Biochemist: The target is the cytochrome c-type biogenesis protein CcmE from Pentapetalae, possibly a single domain: MVFYVTPTDAMEQNKANPRKTKFRLGGLVLEGSVVQPASSPEMEFVVTDLITDILVRYKGALPDLFREGHSVVVEGFVRPNVFFSATEVLAKHDEKYMPGEVAAAIEKNKKKLEEDKEEGSAALAVADEKK

The starting binder is an antibody Fv: VH: QVQLVQSGAEVKKPGASVKVSCKAFGYTFTRHIMHWVRQAPGQGLEWVGWILPRIGLTRYAQKFQGRVTMTRDTSISTAYMELSRLRSDDTAVYYCARASRSSAVAPGSWGQGTMVTVSS VL: DIQMTQSPSSVSASVGDRVTIACQASQYVSDYLNWYQQRPGKAPQLLIYAASNLHSGVPSRFSGSGSGTDFTLTINSLQPEDFATYYCQQYTRGTSTFGGGTKLEIK

Predicted starting complex, target first:
């Protein structure tokens, strides 16, 4: 059984009891974060669930449907320096793609972020009216 | 409304360092990438780098690698850019600009700019 | 590492004209491209993100198109307030690069 978590759950679990076997991390690729450092065969990118961000390092070809700002699943381990060492990157049309529970958690975080923005905007709008 | 307030103008000699601050208001500072962009007088825009404030991850344009350091203090919602070993062609207005964390489309909000003048 | 070439470097046009500005990337950037407007003495403002999406509050006379390496900003029915310098910006591979800019002047 393959274990799937968000970045938030992964970091909480790693703090309490570091996992010794591969697991899957589901989230969004932070737009603009994909880089191939000149001194390394590994590329880097950030996976986020909009609460927690985790740096991913991966050596290999990205799937055709991989896209910054879109969802991704990476398989591997959290390393002691708090980055995710990925052995596999999965895209949307992969059979092993993200379970509905992880996708729902990310969608919940998106809605929470949108609600926080609306509350902030309403407060600013009231202040503007009083000026 | 998102507001970015930058530190005041600086005059420096070649070889010195400068540190520009950018204090953020009206949003959750840790949820958005902060960019730094400069513009020399009469010239175009030049990207310097960005910082992800939540974890401190930075990315720099190659020409600034080794001379620029971007940091932040999340307790006061402030981003910093320090540029060392200054030379006259570093004279520019330096802007901070906020981007969305989940989708790195360009920000709708820029700071007012900080003029840094490097002269002997 | 990716160079962005804008053309023309300047253009003169009349109110009501259709203006087209080109931006070419030295390497494939997909649709990770923004367009900015900068009026004299002001900070830049976002016009178009992800090659073709209008930013909130931008008039519909602005449009963006292109993918890969070749991109275009079009202004239909130029207005007096459109006097500015326009920049493209790519944001792939963990970094970003601006084009050299296109200054739009009224005849």
């Amino acid at each position: 059984m393959v274990f799937y978590v968000t970045p938030t759950d992964a970091m909480e679990q790693n703090k309490a009891n570091p996992r010794k076997t591969k697991f899957r991390l589901g989230g969004l690729v932070l737009e603009g974060s994909v880089v191939q450092p000149a001194s390394s065969p590994e590329m880097e990118f950030v996976v986020t669930d909009l609460i927690t961000d985790i740096l991913v390092r991966y050596k290999g070809a990205l799937p055709d449907l991989f896209r910054e700002g879109h969802s991704v699943v990476v398989e591997g381990f959290v390393r002691p320096n708090v980055f995710f060492s990925a052995t596999e990157v999965l895209a949307k049309h992969d059979e092993k793609y993200m379970p509905g529970e992880v996708a729902a958690a990310i969608e919940k975080n998106k809605k929470k972020l949108e609600e926080d923005k609306e509350e902030g905007s309403a407060a600013l709008a009231v202040a503007d009216e009083k000026k | 409304q998102v507001q970015l307030v930058q530190s005041g103008a600086e005059v420096k000699k070649p070889g010195a360092s400068v540190k520009v601050s950018c204090k953020a208001f009206g949003y959750t500072f840790t949820r958005h990438i902060m960019h730094w962009v400069r513009q020399a007088p009469g010239q175009g825009l030049e990207w310097v780098g960005w910082i992800l404030p939540r974890i401190g991850l930075t990315r720099y344009a190659q020409k600034f690698q080794g001379r620029v350091t971007m940091t932040r203090d999340t307790s006061i919602s402030t981003a910093y850019m320090e540029l060392s070993r200054l030379r006259s062609d570093d004279t520019a207005v330096y802007y901070c600009a906020r981007a969305s964390r989940s989708s790195a489309v360009a920000p709708g909000s820029w700071g007012q700019g900080t003029m840094v003048t490097v002269s002997s | 590492d990716i160079q962005m070439t804008q053309s023309p470097s300047s253009v003169s046009a009349s109110v009501g004209d259709r203006v087209t500005i080109a931006c070419q990337a030295s390497q494939y950037v997909s649709d990770y491209l923004n367009w900015y407007q900068q009026r004299p003495g002001k900070a830049p403002q976002l016009l178009i993100y992800a090659a073709s999406n209008l930013h909130s509050g931008v008039p519909s006379r602005f449009s963006g198109s292109g993918s890969g390496t070749d991109f275009t900003l079009t202004i239909n029915s130029l207005q007096p307030e459109d006097f500015a310098t326009y920049y493209c910006q790519q944001y792939t591979r963990g970094t970003s690069t601006f084009g050299g800019g296109t200054k739009l002047e009224i005849k």

Where do they meet?

Structural biologist: Along target loops and strands around Glu31, Glu44 and Asp53, and an acidic stretch following helical Leu113. Binder residues carry H: or L: for heavy or light chain, numbered sequentially along each; unprefixed residues are the target's. All structures and shifts in binding here are computed, not measured.

Biochemist: The first round combines H:R31I, H:R101Y and L:R93W. H:Arg31 touches Leu113 and pairs with Asp116, H:Arg101 lacks a steady partner, and L:Arg93 bonds backbone to backbone with Val34. Is this a better binder?

Structural biologist: No, it's predicted to be far poorer, with no reliable placement. Losing the Asp116 salt bridge may contribute, but the changes aren't separable. The start remains the incumbent, our best so far.

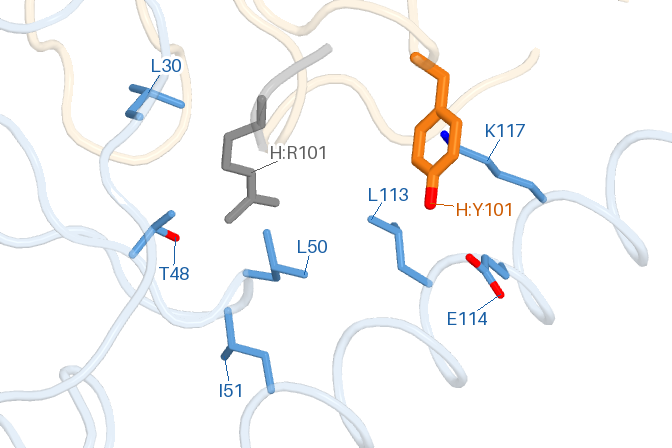
H:R101Y overlaid on the earlier pose near Leu113 and Glu114, with the old side chain gray, the new orange and target residues blue. Each close-up shows one of several predicted models, with close polar atoms joined by dashes; the discussion ignores those that don't recur across predictions.

Biochemist: H:Ser103, in CDR-H3, grazes Glu31. Would H:S103H bind better or worse?

Structural biologist: Neither; the prediction is about the same, so the incumbent stays. Histidine meets Leu28, Leu50 and Ala125 and makes a backbone bond with Glu31. The shifted pose separates H:Ile55 from Asp53, perhaps cancelling the gain.

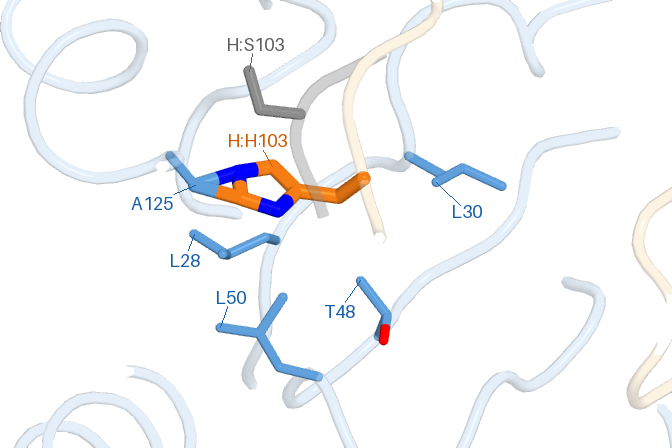
H:S103H in the new pose, beside Leu28, Leu50 and Ala125.

Biochemist: H:His32, in CDR-H1, has no steady contact. Does H:H32Y make the binder stick better?

Structural biologist: Yes, it improves predicted binding and becomes the incumbent. Tyrosine lies against Leu113 and Asp116, hydrogen-bonding to the latter, so its longer reach probably helps. The pose shifts, bringing H:Arg101 against Glu114 while giving up hydrogen bonds to Glu31 and Glu68.

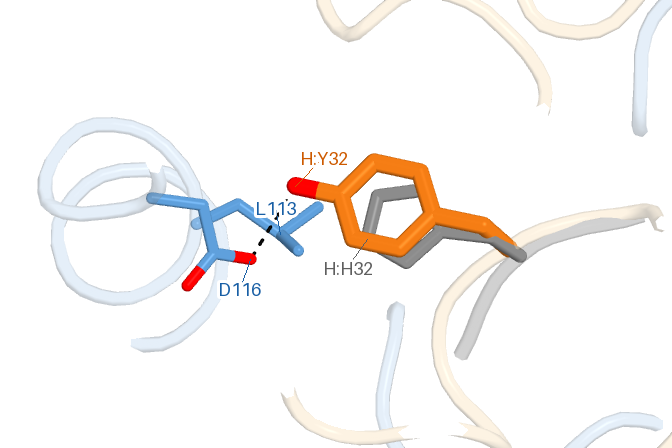
H:H32Y in the new pose, with Leu113 and Asp116.

Biochemist: L:Val29, in CDR-L1, has no regular target partner. Does L:V29I weaken binding?

Structural biologist: No, modelled binding looks unaffected. Isoleucine doesn't engage the target either, which may be why. The change isn't kept.

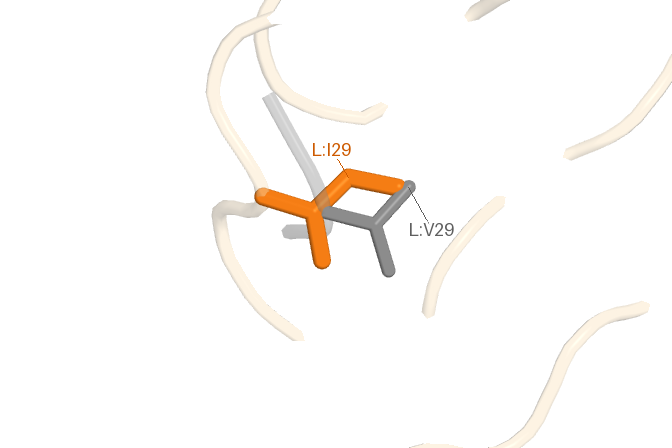
L:V29I, with no target residue near enough to draw.

Biochemist: Take H:Y32F, H:R101E and L:R93G. H:Tyr32 holds Leu113 and Asp116, H:Arg101 now bonds to the Glu114 and Asp116 backbones, and L:Arg93 skims Val34 and Val35. Is that version better?

Structural biologist: No, it's computed to be much poorer, and its pose is uncertain. Glutamate facing an acidic stretch suggests repulsion, though the other changes could share the blame.

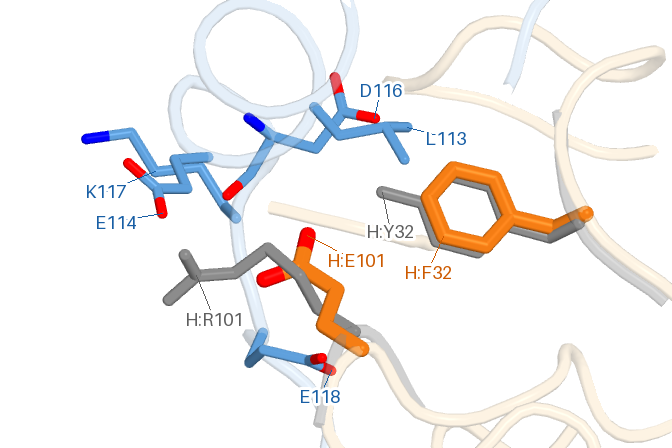
H:R101E and H:Y32F overlaid on the earlier pose near Glu114, Asp116 and Glu118.

Biochemist: Would L:V29I with L:S30H bind better or worse? L:Val29 makes no lasting contact, and L:Ser30 brushes Arg67.

Structural biologist: Better than the incumbent, by prediction, and both carry forward. Isoleucine still has no partner, and histidine only brushes Arg67. Since L:V29I alone is neutral, histidine or the pairing seems responsible, but the contacts don't explain how.

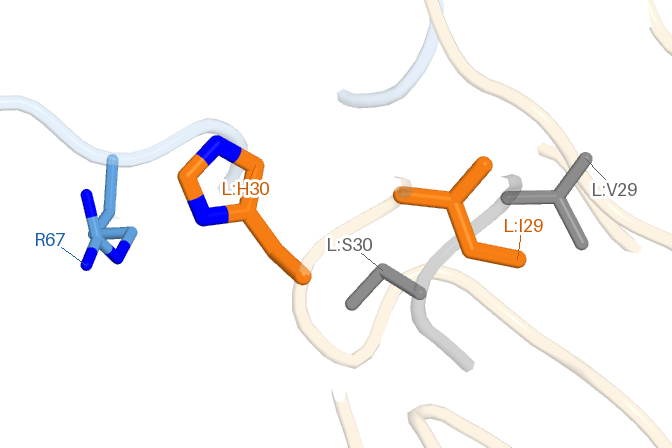
L:S30H and L:V29I near Arg67.

Biochemist: L:His55 rests on Glu118, L:Arg93 skims Val34 and Val35, and L:Gly94 shares a backbone hydrogen bond with Val34. Do L:H55K, L:R93W and L:G94Y improve the grip?

Structural biologist: No, they make predicted binding worse. The binder docks differently: lysine loses Glu118, both aromatics meet Met11, and tryptophan also reaches Ile54, Val78 and Val82. That hydrophobic patch apparently can't replace the original fit.

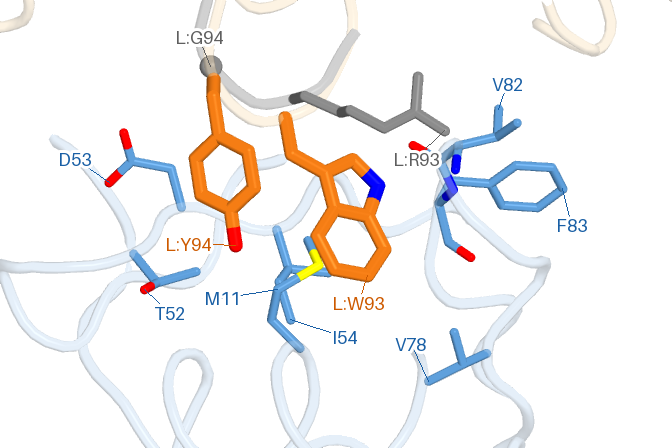
L:R93W and L:G94Y in the new pose, near Met11, Ile54, Val78 and Val82.

Biochemist: H:Arg101 bonds to the Glu114 backbone and forms a salt bridge with Glu118. Does H:R101A weaken binding?

Structural biologist: Yes, severely in the prediction, leaving no dependable pose. Alanine has neither the reach nor the positive charge, so this single change suggests arginine anchors CDR-H3 to the acidic stretch.

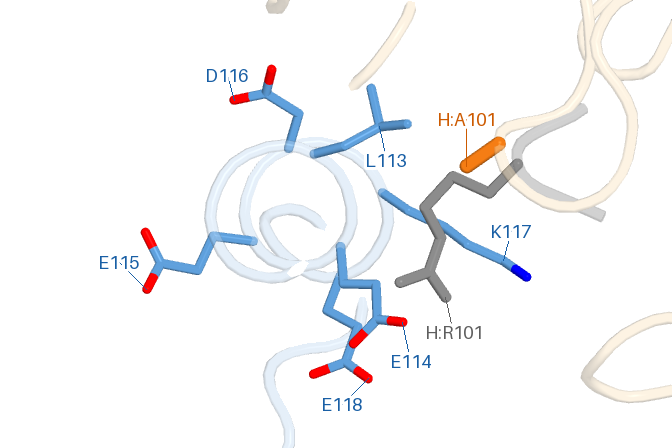
H:R101A beside Glu114, Asp116 and Glu118.

Biochemist: What about L:G94Y alone, where CDR-L3 bonds to the Val34 backbone? Is it a better binder?

Structural biologist: No, it's expected to be far poorer. Tyrosine leans on Val34 and Val35, but the backbone bond disappears, and the shifted pose breaks the bridge between H:Arg31 and Asp116. This close approach probably leaves little room for a ring.

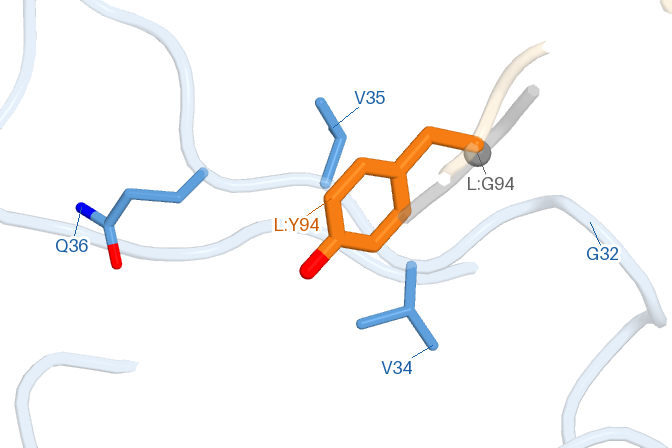
L:G94Y beside Val34 and Val35.

Biochemist: Would H:R101E alone, replacing the arginine that holds Glu114 and Glu118, bind better or worse?

Structural biologist: Far worse, as modelled, with no settled placement. Glutamate can't donate arginine's hydrogen bonds and probably repels these acids. Since alanine also fails, losing arginine may be damaging enough by itself.

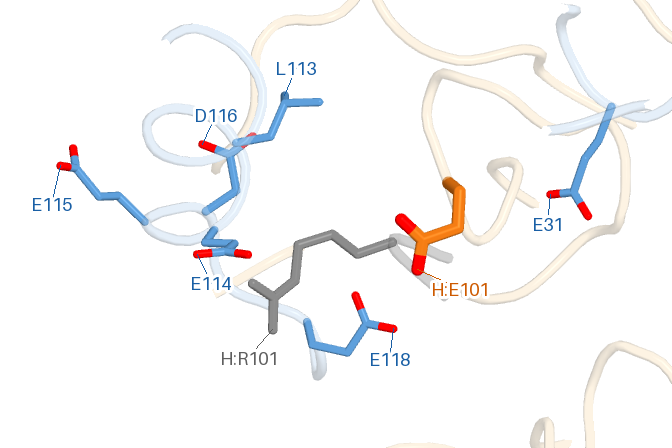
H:R101E overlaid on the earlier pose near Glu114 and Glu118.

Biochemist: H:Ile55 presses against Asp53, H:Ser109 grazes Glu118 through Gly120, and L:Arg93 skims Val34 and Val35. Do H:I55V, H:S109T and L:R93Y make it stick better?

Structural biologist: No, predicted binding gets much worse. All three new residues make only glancing contacts, although H:Val2 picks up Lys117. Shorter valine may give up useful packing on Asp53, but the contacts hardly explain so large a drop.

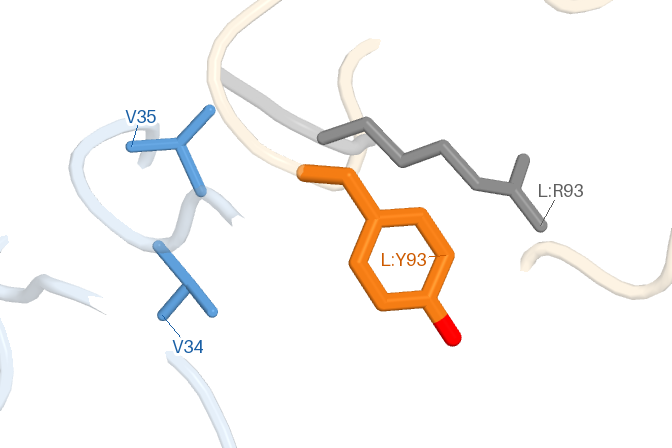
L:R93Y beside Val34 and Val35.

Biochemist: Do H:I55D, L:Y32D and L:R93W weaken binding? H:Ile55 sits against Asp53, L:Tyr32 brushes Arg67 and Glu68, and L:Arg93 still skims the two valines.

Structural biologist: Yes, the computed loss is large, and no trustworthy pose emerges. New carboxylates near Asp53 and Glu68 could be repelled, though neither is tested alone.

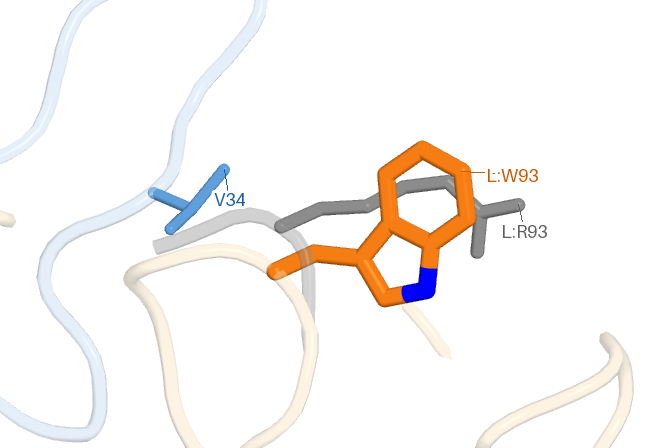
L:R93W overlaid on the earlier pose beside Val34.

Biochemist: Consider H:Y32F, H:S102Y and H:A104N. H:Tyr32 hydrogen-bonds to Asp116, H:Ser102 grazes Glu31 and Glu118, and the H:Ala104 backbone bonds to Glu31. Is this a better binder?

Structural biologist: Yes, it's the better binder by prediction, and the new incumbent. Asparagine keeps that bond, adds another to Glu31's backbone and nestles against the residue. Phenylalanine trades Asp116 for Glu118, while H:Tyr102 only grazes Glu31. The pose shifts, shedding some packing on Leu30, Glu114 and, from L:His55, Glu118. A fuller hold on Glu31 may outweigh that, but no single change can take the credit.

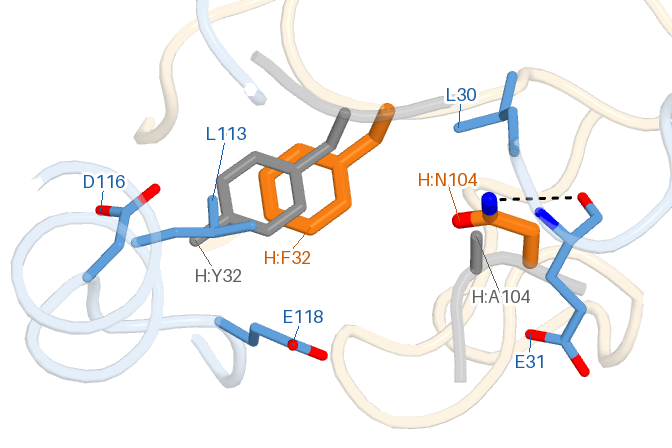
H:A104N and H:Y32F with Glu31, Asp116 and Glu118.

Biochemist: H:Arg101 now bonds to the Glu114 and Asp116 backbones and holds Glu118, while H:Ser103 hydrogen-bonds to Glu31. Would H:R101L with H:S103D bind better or worse?

Structural biologist: Far worse than the incumbent in the model, with the pose unresolved. Leucine's side chain can't hydrogen-bond, and aspartate would put negative charge beside Glu31; either could hurt.

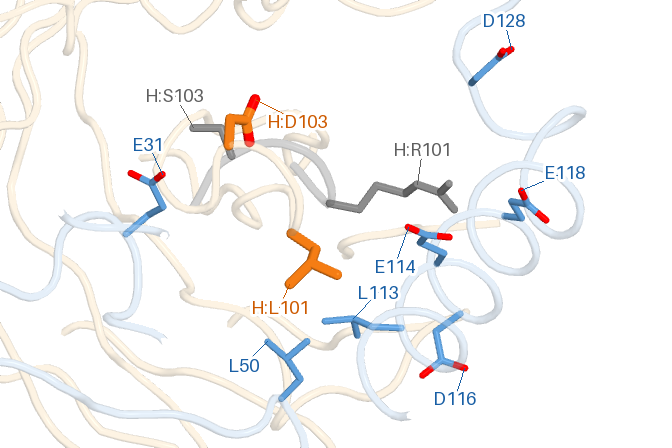
H:R101L and H:S103D near Glu31, Glu114 and Glu118.

Biochemist: H:Arg31 touches Leu113 and pairs with Asp116, and L:Ser56 brushes Glu119 and Leu124. Do H:R31V and L:S56H tighten the hold?

Structural biologist: No, they make predicted binding worse. Valine keeps Leu113 but loses the salt bridge, and histidine finds no steady partner. The missing charge pair is a plausible cause, even though the shifted pose restores the backbone bond between L:Gly94 and Val34.

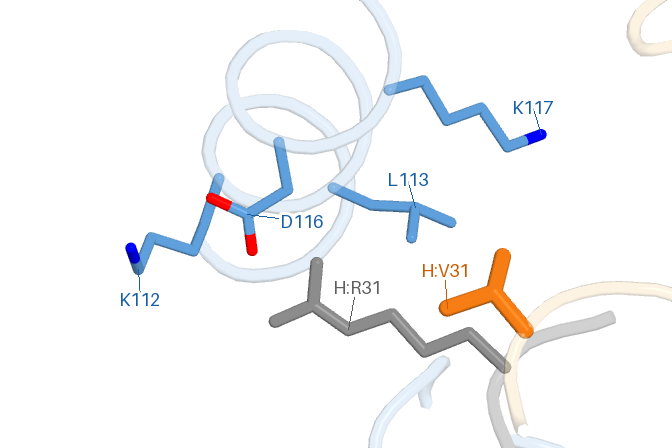
H:R31V beside Leu113 and Asp116.

Biochemist: H:Arg59 pairs with Glu44, touches Val35 and bonds to the Ser33 backbone. L:Leu54 has no stable contact, and L:Arg93 skims Val34 and Val35. Do H:R59E, L:L54Y and L:R93K weaken binding?

Structural biologist: Yes, greatly, according to the prediction, and no clear pose remains. Reversing the charge opposite Glu44 is the likeliest reason, though it isn't isolated.

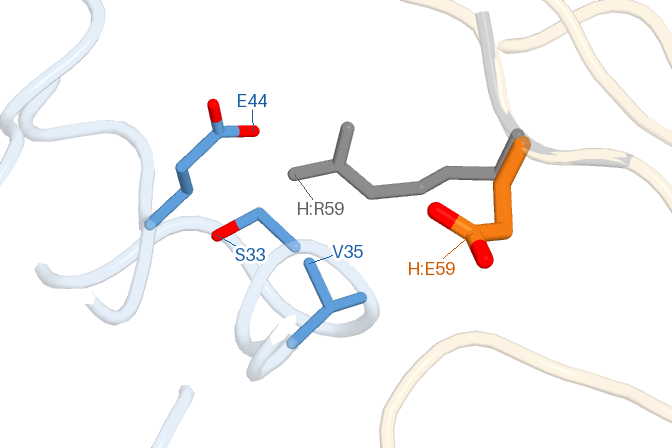
H:R59E overlaid on the earlier pose near Ser33, Val35 and Glu44.

Biochemist: H:Tyr102 grazes Glu31, H:Ser103 bonds to it, and L:Gly94 lightly touches Gly32, Val34 and Val35. Do H:Y102Q, H:S103Y and L:G94D give a better binder?

Structural biologist: No, a far poorer one is predicted, without a reliable pose. Replacing small serine and glycine may crowd the interface, but individual effects are unknown. The incumbent stands.

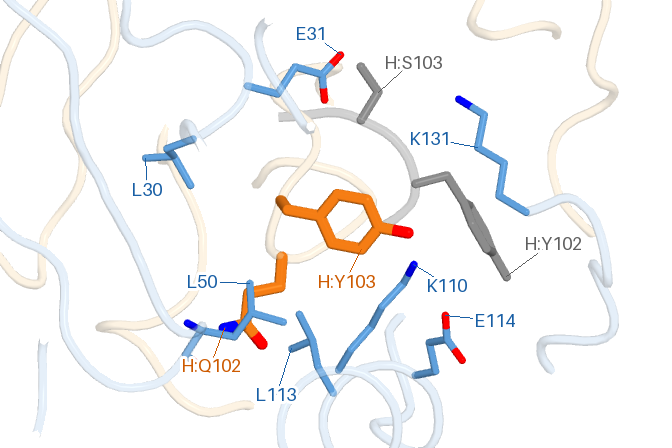
H:S103Y and H:Y102Q overlaid on the earlier pose near Leu30, Glu31 and Leu50.

Biochemist: Which design comes out best overall?

Structural biologist: The one carrying H:H32F, H:S102Y, H:A104N, L:V29I and L:S30H. Its interface is confidently modelled, and it's predicted to bind far better than the start: VH: QVQLVQSGAEVKKPGASVKVSCKAFGYTFTRFIMHWVRQAPGQGLEWVGWILPRIGLTRYAQKFQGRVTMTRDTSISTAYMELSRLRSDDTAVYYCARASRYSNVAPGSWGQGTMVTVSS VL: DIQMTQSPSSVSASVGDRVTIACQASQYIHDYLNWYQQRPGKAPQLLIYAASNLHSGVPSRFSGSGSGTDFTLTINSLQPEDFATYYCQQYTRGTSTFGGGTKLEIK

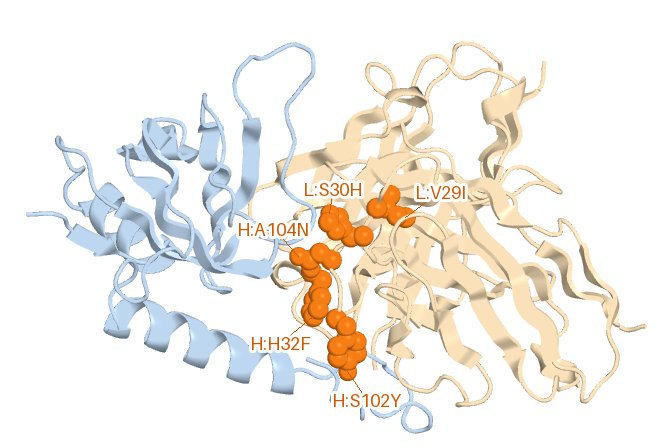
The whole complex, target pale blue and binder pale orange, with side chains that differ from the start as orange spheres.

Biochemist: So what does this target want from a binder?

Structural biologist: The predictions favor positive charge and hydrogen-bond donors facing its acids. The evidence is clearest for H:Arg101 along Glu114 to Glu118. H:Arg31, H:Arg54, H:Arg59 and H:Arg98 pair with Asp116, Asp53, Glu44 and Glu118 respectively, while aliphatic H:Leu52, H:Ile55 and H:Leu57 cover the strands.

They also favor tyrosine or phenylalanine at H:32, and the best design sets polar H:Ser103 and H:Asn104 against Glu31. L:Gly94 looks best left small, and L:His30 with L:Ile29 helps for unclear reasons. They argue against removing H:Arg101, placing acids opposite acids, or adding bulk to CDR-L3 beside Val34.